The binder covers a mostly helical surface on a lysozyme inhibitor LprI family protein from Aliarcobacter. Nonpolar side chains run across this surface, flanked by acidic residues and loops. All structures and binding outcomes here come from computation, and none has been measured.

Target sequence: MNRNILILGFTFLIATSSYALDCENAMDTYSLKECAKIDYDKADKKLNKTYKQVMSLLDDEGKELLKKSQRAWITFRDLNAEFQSDSMRGGTGQGLIYTSILTEMTIEREKELSIKLNQ

Starting binder: DELDELLEQLREALEARDIEKIIEALKKLVELGEKTGNEEEVIRKIAEVLRDFDREFVVIAIYKFLRKERNNGDMSPSEQFQILRFFLEAALSN

The two are predicted to dock like this:
């Protein structure tokens, strides 16, 4: 006599959703803006990590200088990307240019700060 | 000359709407400009070619070029002519 516990419910195989974001092959503005945001978020996270690491190496006066310079840099980065993309105001490509400039400036800033980690 | 041949490759790729060939031509043009120290001439000539094409398509093509160069782990030559001179001065204004 075999007493099996009835396994309740379907095994719900969730059908794969209609599509995943394909940043390698996408050509539509909506997908590409999402891809650009993902790339920016990655660069931003890396900069924040490097910033914290450099901060941990500094004395109190150095910490204050880095904090002030980073705030000024963030303001400049955002205004620069806005200014450099403004001639495409209202165009579908403006966001790609804007976010790409943010991303490259953020990568460049991370490289610049990371020099302190190699000293 | 080599610049004119690469510009013709870029134009042919744009006419065919072949993204991979557009990316290859842009890469070769950037490398030539750094090698010869003629970055400003190369930028101006690229812009001259790209003005004949749809602005949104131009932006997409340049974005994909830059994304590929970033993903290859090294952006330089001169941070790929400083983000291909801010996407050819914001998609060829004027």

The 94-residue minibinder docks mainly through its fourth and fifth helices. Each mutant is built from and compared with the incumbent, the best design so far, and its replacements are carried forward only if it ranks better.

## Mutant 1

Phe57His+Phe87Gly ranks worse than the starting design. Phe87, in helix 5, rests against target Ile97 and Ser100, and glycine gives up both contacts. In helix 4, His57 loses a marginal contact with target Met27. The pose shifts, plausibly because a large nonpolar side chain is gone, although glycine may also destabilize the helix.

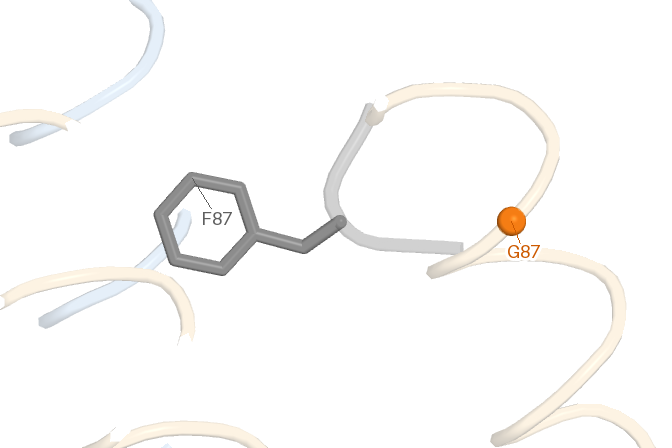
Phe87Gly, with the old binder laid onto the new pose and no target residue near enough to draw; close-ups show old side chains in gray, new ones in orange and target residues in blue. Each close-up shows one of several predicted models, with close polar atoms joined by dashes; the text goes by what most predictions agree on, which may be fewer bonds.

## Mutant 2

Ile19Asp+Val59Thr is predicted to bind more weakly. Val59, in helix 4, sits among target Met88, Gly93, Leu96 and Ile97, whereas threonine keeps only Gly93 and Ile97. In helix 2, Asp19 loses isoleucine's contact with target Met27. Both replacements bring polar groups to nonpolar sites, a likely reason for the decline.

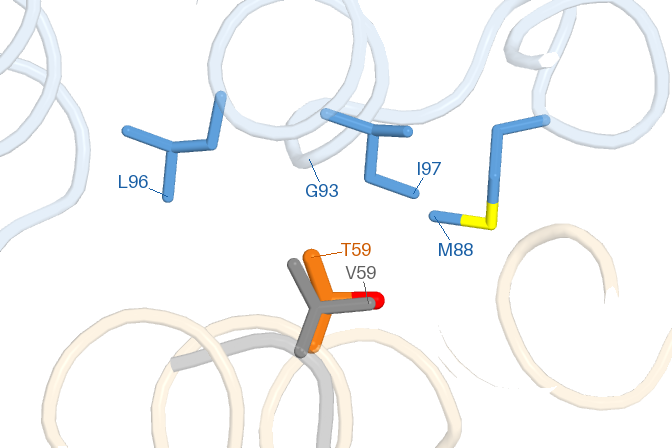
Val59Thr beside target Met88, Gly93, Leu96 and Ile97.

## Mutant 3

Val59Ala+Phe87Leu is computed to be unfavorable. Ala59 reaches only Ile97 of valine's four target partners, Leu87 makes no lasting contact, and the binder moves. Both side chains remain nonpolar, so size and shape appear to matter too.

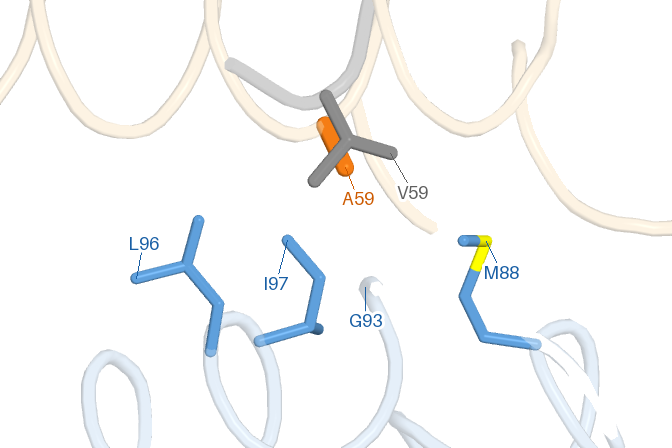
Val59Ala with target Met88, Gly93, Leu96 and Ile97.

## Mutant 4

Phe86Arg+Ala90Tyr, both in helix 5, ranks worse. Arg86 trades packing against target Gln84 and Ile101 for a salt bridge to Glu108, while Tyr90 loses alanine's backbone hydrogen bond to target Ser87. The new charge pair apparently fails to repay these losses.

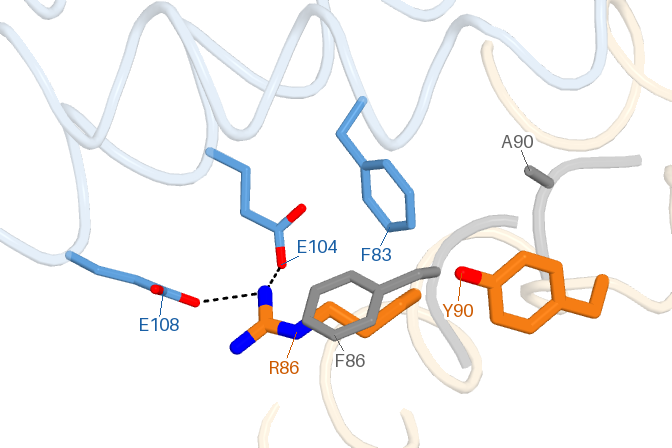
Phe86Arg and Ala90Tyr near target Phe83, Glu104 and Glu108, with the old binder laid onto the new pose.

## Mutant 5

Arg70Glu+Phe87Ile is predicted to bind far more weakly. Arg70, in helix 4, forms salt bridges with target Asp39 and Glu104 and lies against Thr103 and Ile107. Glutamate forfeits all of this and puts a negative charge beside Glu104. Ile87 also loses phenylalanine's contacts and the pose shifts, so the charge reversal is a probable cause but is not isolated.

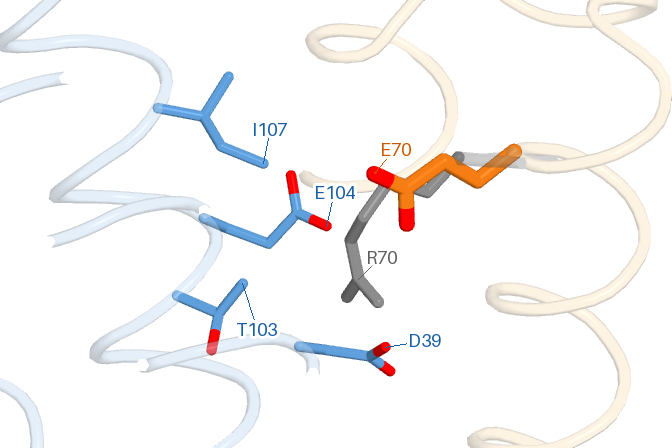
Arg70Glu with target Asp39, Thr103, Glu104 and Ile107.

## Mutant 6

Ile60Trp+Ala90His ranks far worse. In the incumbent, Ile60 of helix 4 fits against target Met27 and Leu32, and Ala90 lies at target Ser87. The larger rings may crowd these sites, but the mutant cannot be placed reliably enough to tell from its contacts.

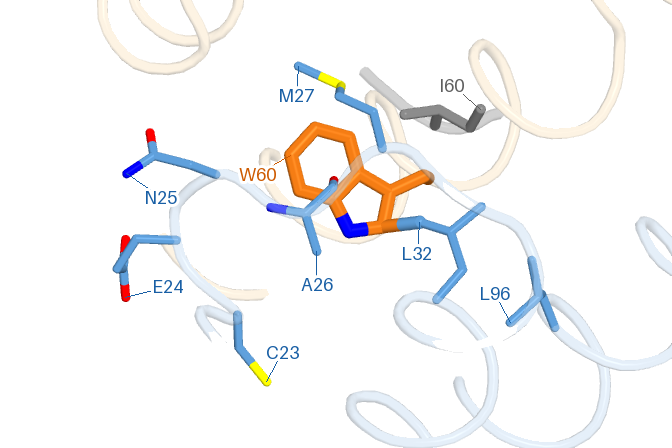
Ile60Trp near the target's Cys23 to Met27 loop, Leu32 and Leu96.

## Mutant 7

Tyr63Phe+Leu88Val is predicted to bind more tightly and becomes the incumbent. Phe63, in helix 4, gives up tyrosine's hydrogen bond to the backbone of target Ala36, keeps the packing on Leu32 and Ala36, and adds Leu96. A ring without a hydroxyl plausibly suits these nonpolar neighbors. Binder position 88, in helix 5, has no persistent contact before or after, though an indirect contribution remains possible.

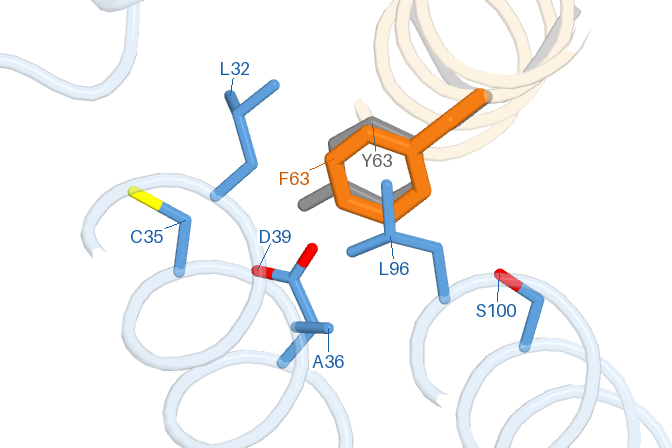
Tyr63Phe among target Leu32, Cys35, Ala36, Asp39, Leu96 and Ser100.

## Mutant 8

Ile62Leu+Phe81Glu is predicted to be harmless, ranking about level with the incumbent, and is not kept. Position 62, in helix 4, makes no stable contact in either form. In helix 5, Phe81 has none either, but Glu81 meets target Met105 in a shifted pose while approaching the like-charged Glu108. Packing and repulsion may cancel.

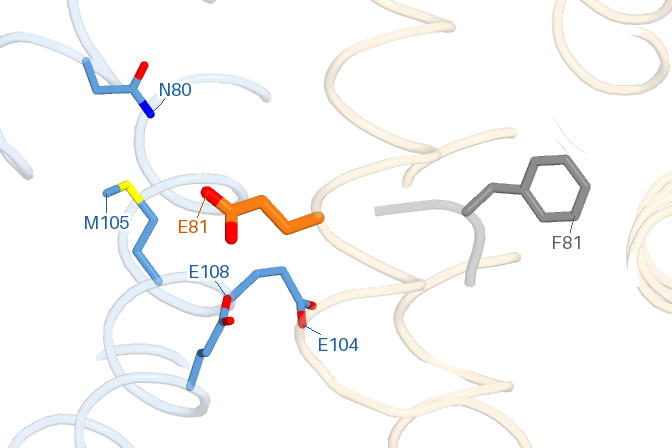
Phe81Glu near target Asn80, Glu104, Met105 and Glu108, with the old binder laid onto the new pose.

## Mutant 9

Gln80Arg+Leu92Phe is computed to be neutral, so the incumbent stays. Neither original helix 5 residue holds a contact. Arg80 now packs and forms a salt bridge with target Glu104, and Phe92 reaches target Met88. The pose shifts, however, and binder Ile83 leaves Glu104, which may offset the additions.

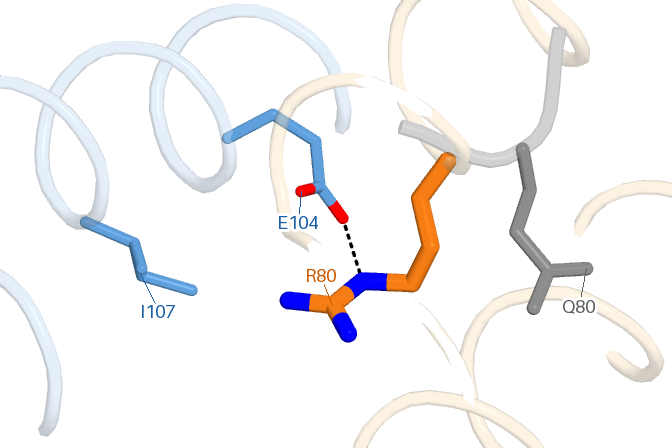
Gln80Arg with target Glu104 and Ile107.

## Mutant 10

Arg70His+Ala91Tyr is computed to be strongly unfavorable. His70, shorter and mostly uncharged, loses the salt bridges to target Asp39 and Glu104 and only grazes Ile107. Tyr91, in helix 5, loses alanine's contact with target Met88, and the binder shifts. As with glutamate at position 70, the result suggests that this acidic site needs arginine's reach and charge.

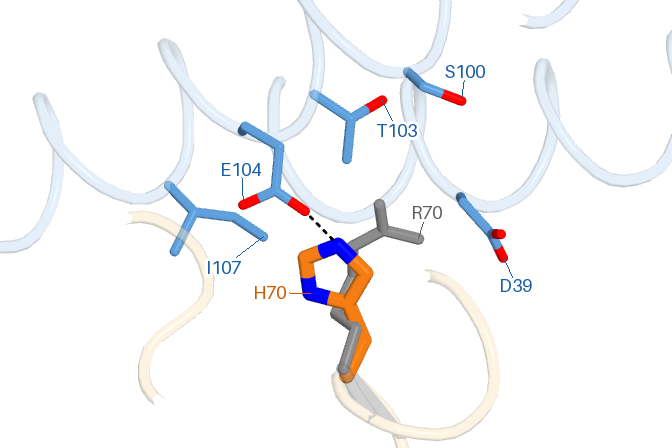
Arg70His with target Asp39, Ser100, Thr103, Glu104 and Ile107.

## Mutant 11

Arg67Gln+Ala90Ser is predicted to be harmful. Arg67, in helix 4, lies against target Cys23 and forms a salt bridge with Asp39, while glutamine only brushes this area. Ser90 keeps the backbone bond to target Ser87 and adds hydrogen bonds to Ser87 and the Gln84 backbone. The lost charge pair probably outweighs them.

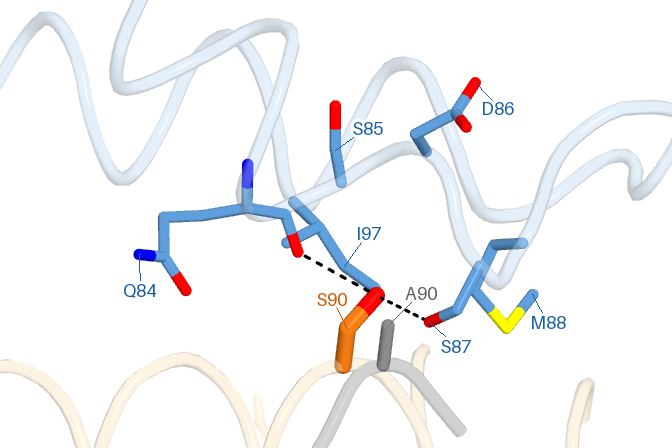
Ala90Ser beside target Gln84 to Met88 and Ile97.

## Mutant 12

Gln80Arg+Phe81Glu is predicted to bind far more tightly and becomes the incumbent. From two positions without stable contacts, Arg80 packs and pairs with target Glu104, while Glu81 hydrogen-bonds to target Asn80 and lies against Ile101. The pose shifts, bringing binder Pro77 onto target Glu104, Ile107 and Glu108. Binder Val59 leaves target Met88 and Leu96, and binder Glu56 loses its bond to Thr92.

Each replacement brought no net gain with a different partner, in mutants 8 and 9. The two may therefore cooperate to seat helix 5 in a new position.

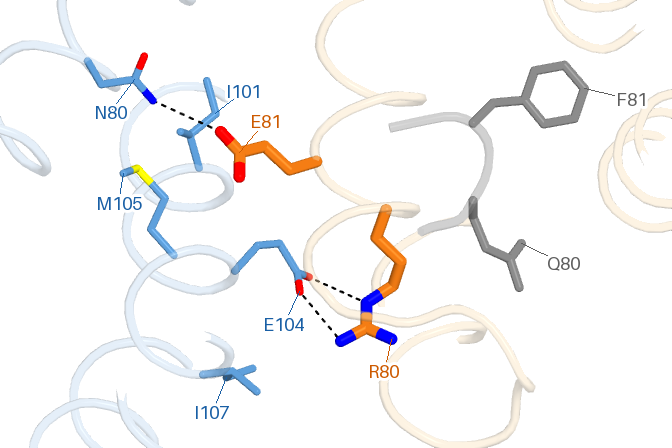
Gln80Arg and Phe81Glu with target Asn80, Ile101, Glu104, Met105 and Ile107, with the old binder laid onto the new pose.

## Mutant 13

Ser78Ala+Leu92Phe ranks worse. Position 78, in helix 5, only skims target Glu108 in either form. Leu92 now rests on target Met88, as does its replacement. Binder Val59 regains some packing, but binder Val88 loses target Met88, and the backbone hydrogen bond between binder Asn94 and target Ser87 disappears. The bulkier ring may disturb the fit along this loop.

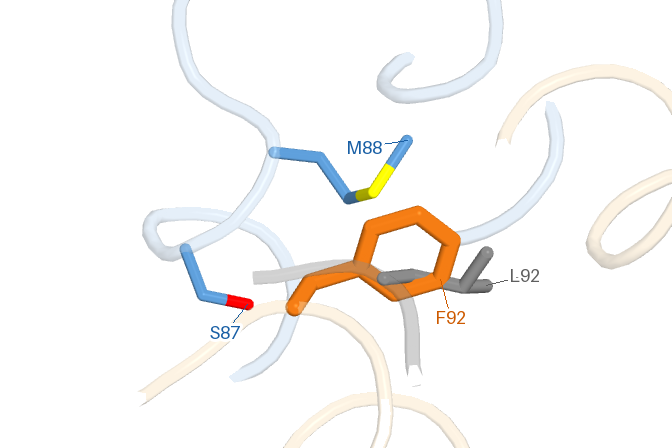
Leu92Phe beside target Ser87 and Met88.

## Mutant 14

Arg55Lys+Leu92Phe is predicted to bind more weakly. Position 55, in helix 4, holds no contact with either side chain. Phe92 keeps leucine's contact with target Met88, and binder Asn94 again loses its backbone bond to target Ser87. The repetition points to Phe92 as a poor fit in this pose.

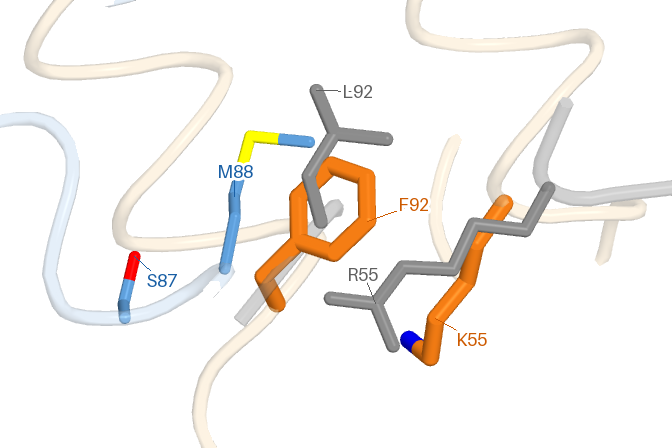
Arg55Lys and Leu92Phe, with target Ser87 and Met88.

## Mutant 15

Arg55Lys+Glu81Asn ranks about the same and is set aside. Lys55, like arginine, stays out of steady contact. Asn81 exchanges glutamate's contacts with target Asn80 and Ile101 for packing on Glu104. Position 81 thus seems not to require a negative charge.

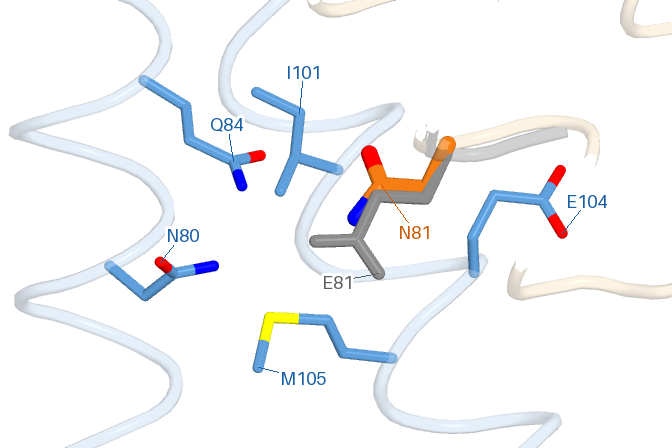
Glu81Asn with target Asn80, Gln84, Ile101, Glu104 and Met105.

## Mutant 16

Ile19Phe+Glu56Thr leaves predicted binding essentially unchanged and is not adopted. Phe19 packs on target Met27, which isoleucine only grazes, but binder Phe57 and Ile60 lose that same partner. Thr56, in helix 4, drops glutamate's hydrogen bond to target Thr29 and just reaches Thr29 and Thr92. Contacts seem to be redistributed without net benefit.

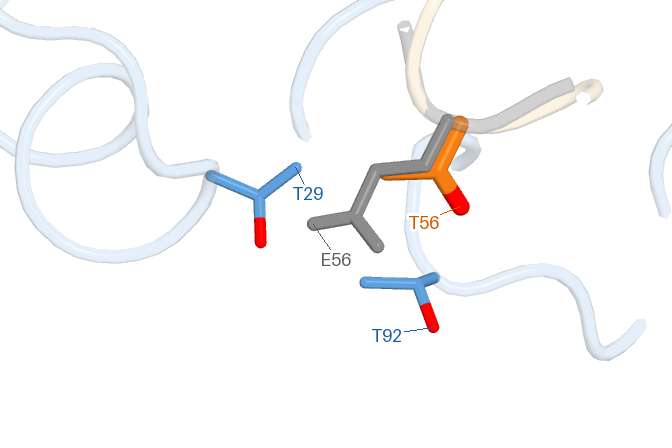
Glu56Thr with target Thr29 and Thr92.

## What the predictions favor

The best design is mutant 12, which carries Tyr63Phe+Gln80Arg+Phe81Glu+Leu88Val. It ranks far better than the start, and its interface is predicted with confidence.

Final binder: DELDELLEQLREALEARDIEKIIEALKKLVELGEKTGNEEEVIRKIAEVLRDFDREFVVIAIFKFLRKERNNGDMSPSEREQILRFFVEAALSN

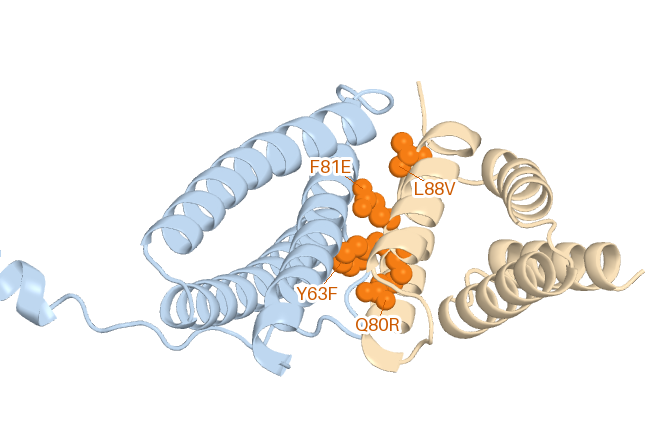
The final complex, with the target in pale blue, the binder in pale orange and side chains that differ from the start as orange spheres.

Because replacements come in pairs, single-position preferences are inferences. On helix 4, the predictions favor nonpolar Val59, Ile60 and Phe63 over target Met27, Leu32, Ala36, Gly93 and Leu96, with Lys64 bonding to the backbone of target Glu24 and Ala26. The target's acidic Asp39 and Glu104 are best met by arginines at binder positions 67, 70 and 80, the last accompanied by a polar residue, glutamate or asparagine, at 81.

In the final pose, binder Leu84 takes over target Ile97 and Ser100 from Phe87, and Pro77 rests near target Ile107. Binder Val88 and Leu92 cover target Met88, while binder Asn94 bonds to the adjoining backbone.

The predictions disfavor removing the positive charge at binder position 67 or 70, making Val59 smaller or polar, and placing bulky rings at 60, 90, 91 or, in the final pose, 92. Added contacts appear to help only when the surrounding fit can accommodate them.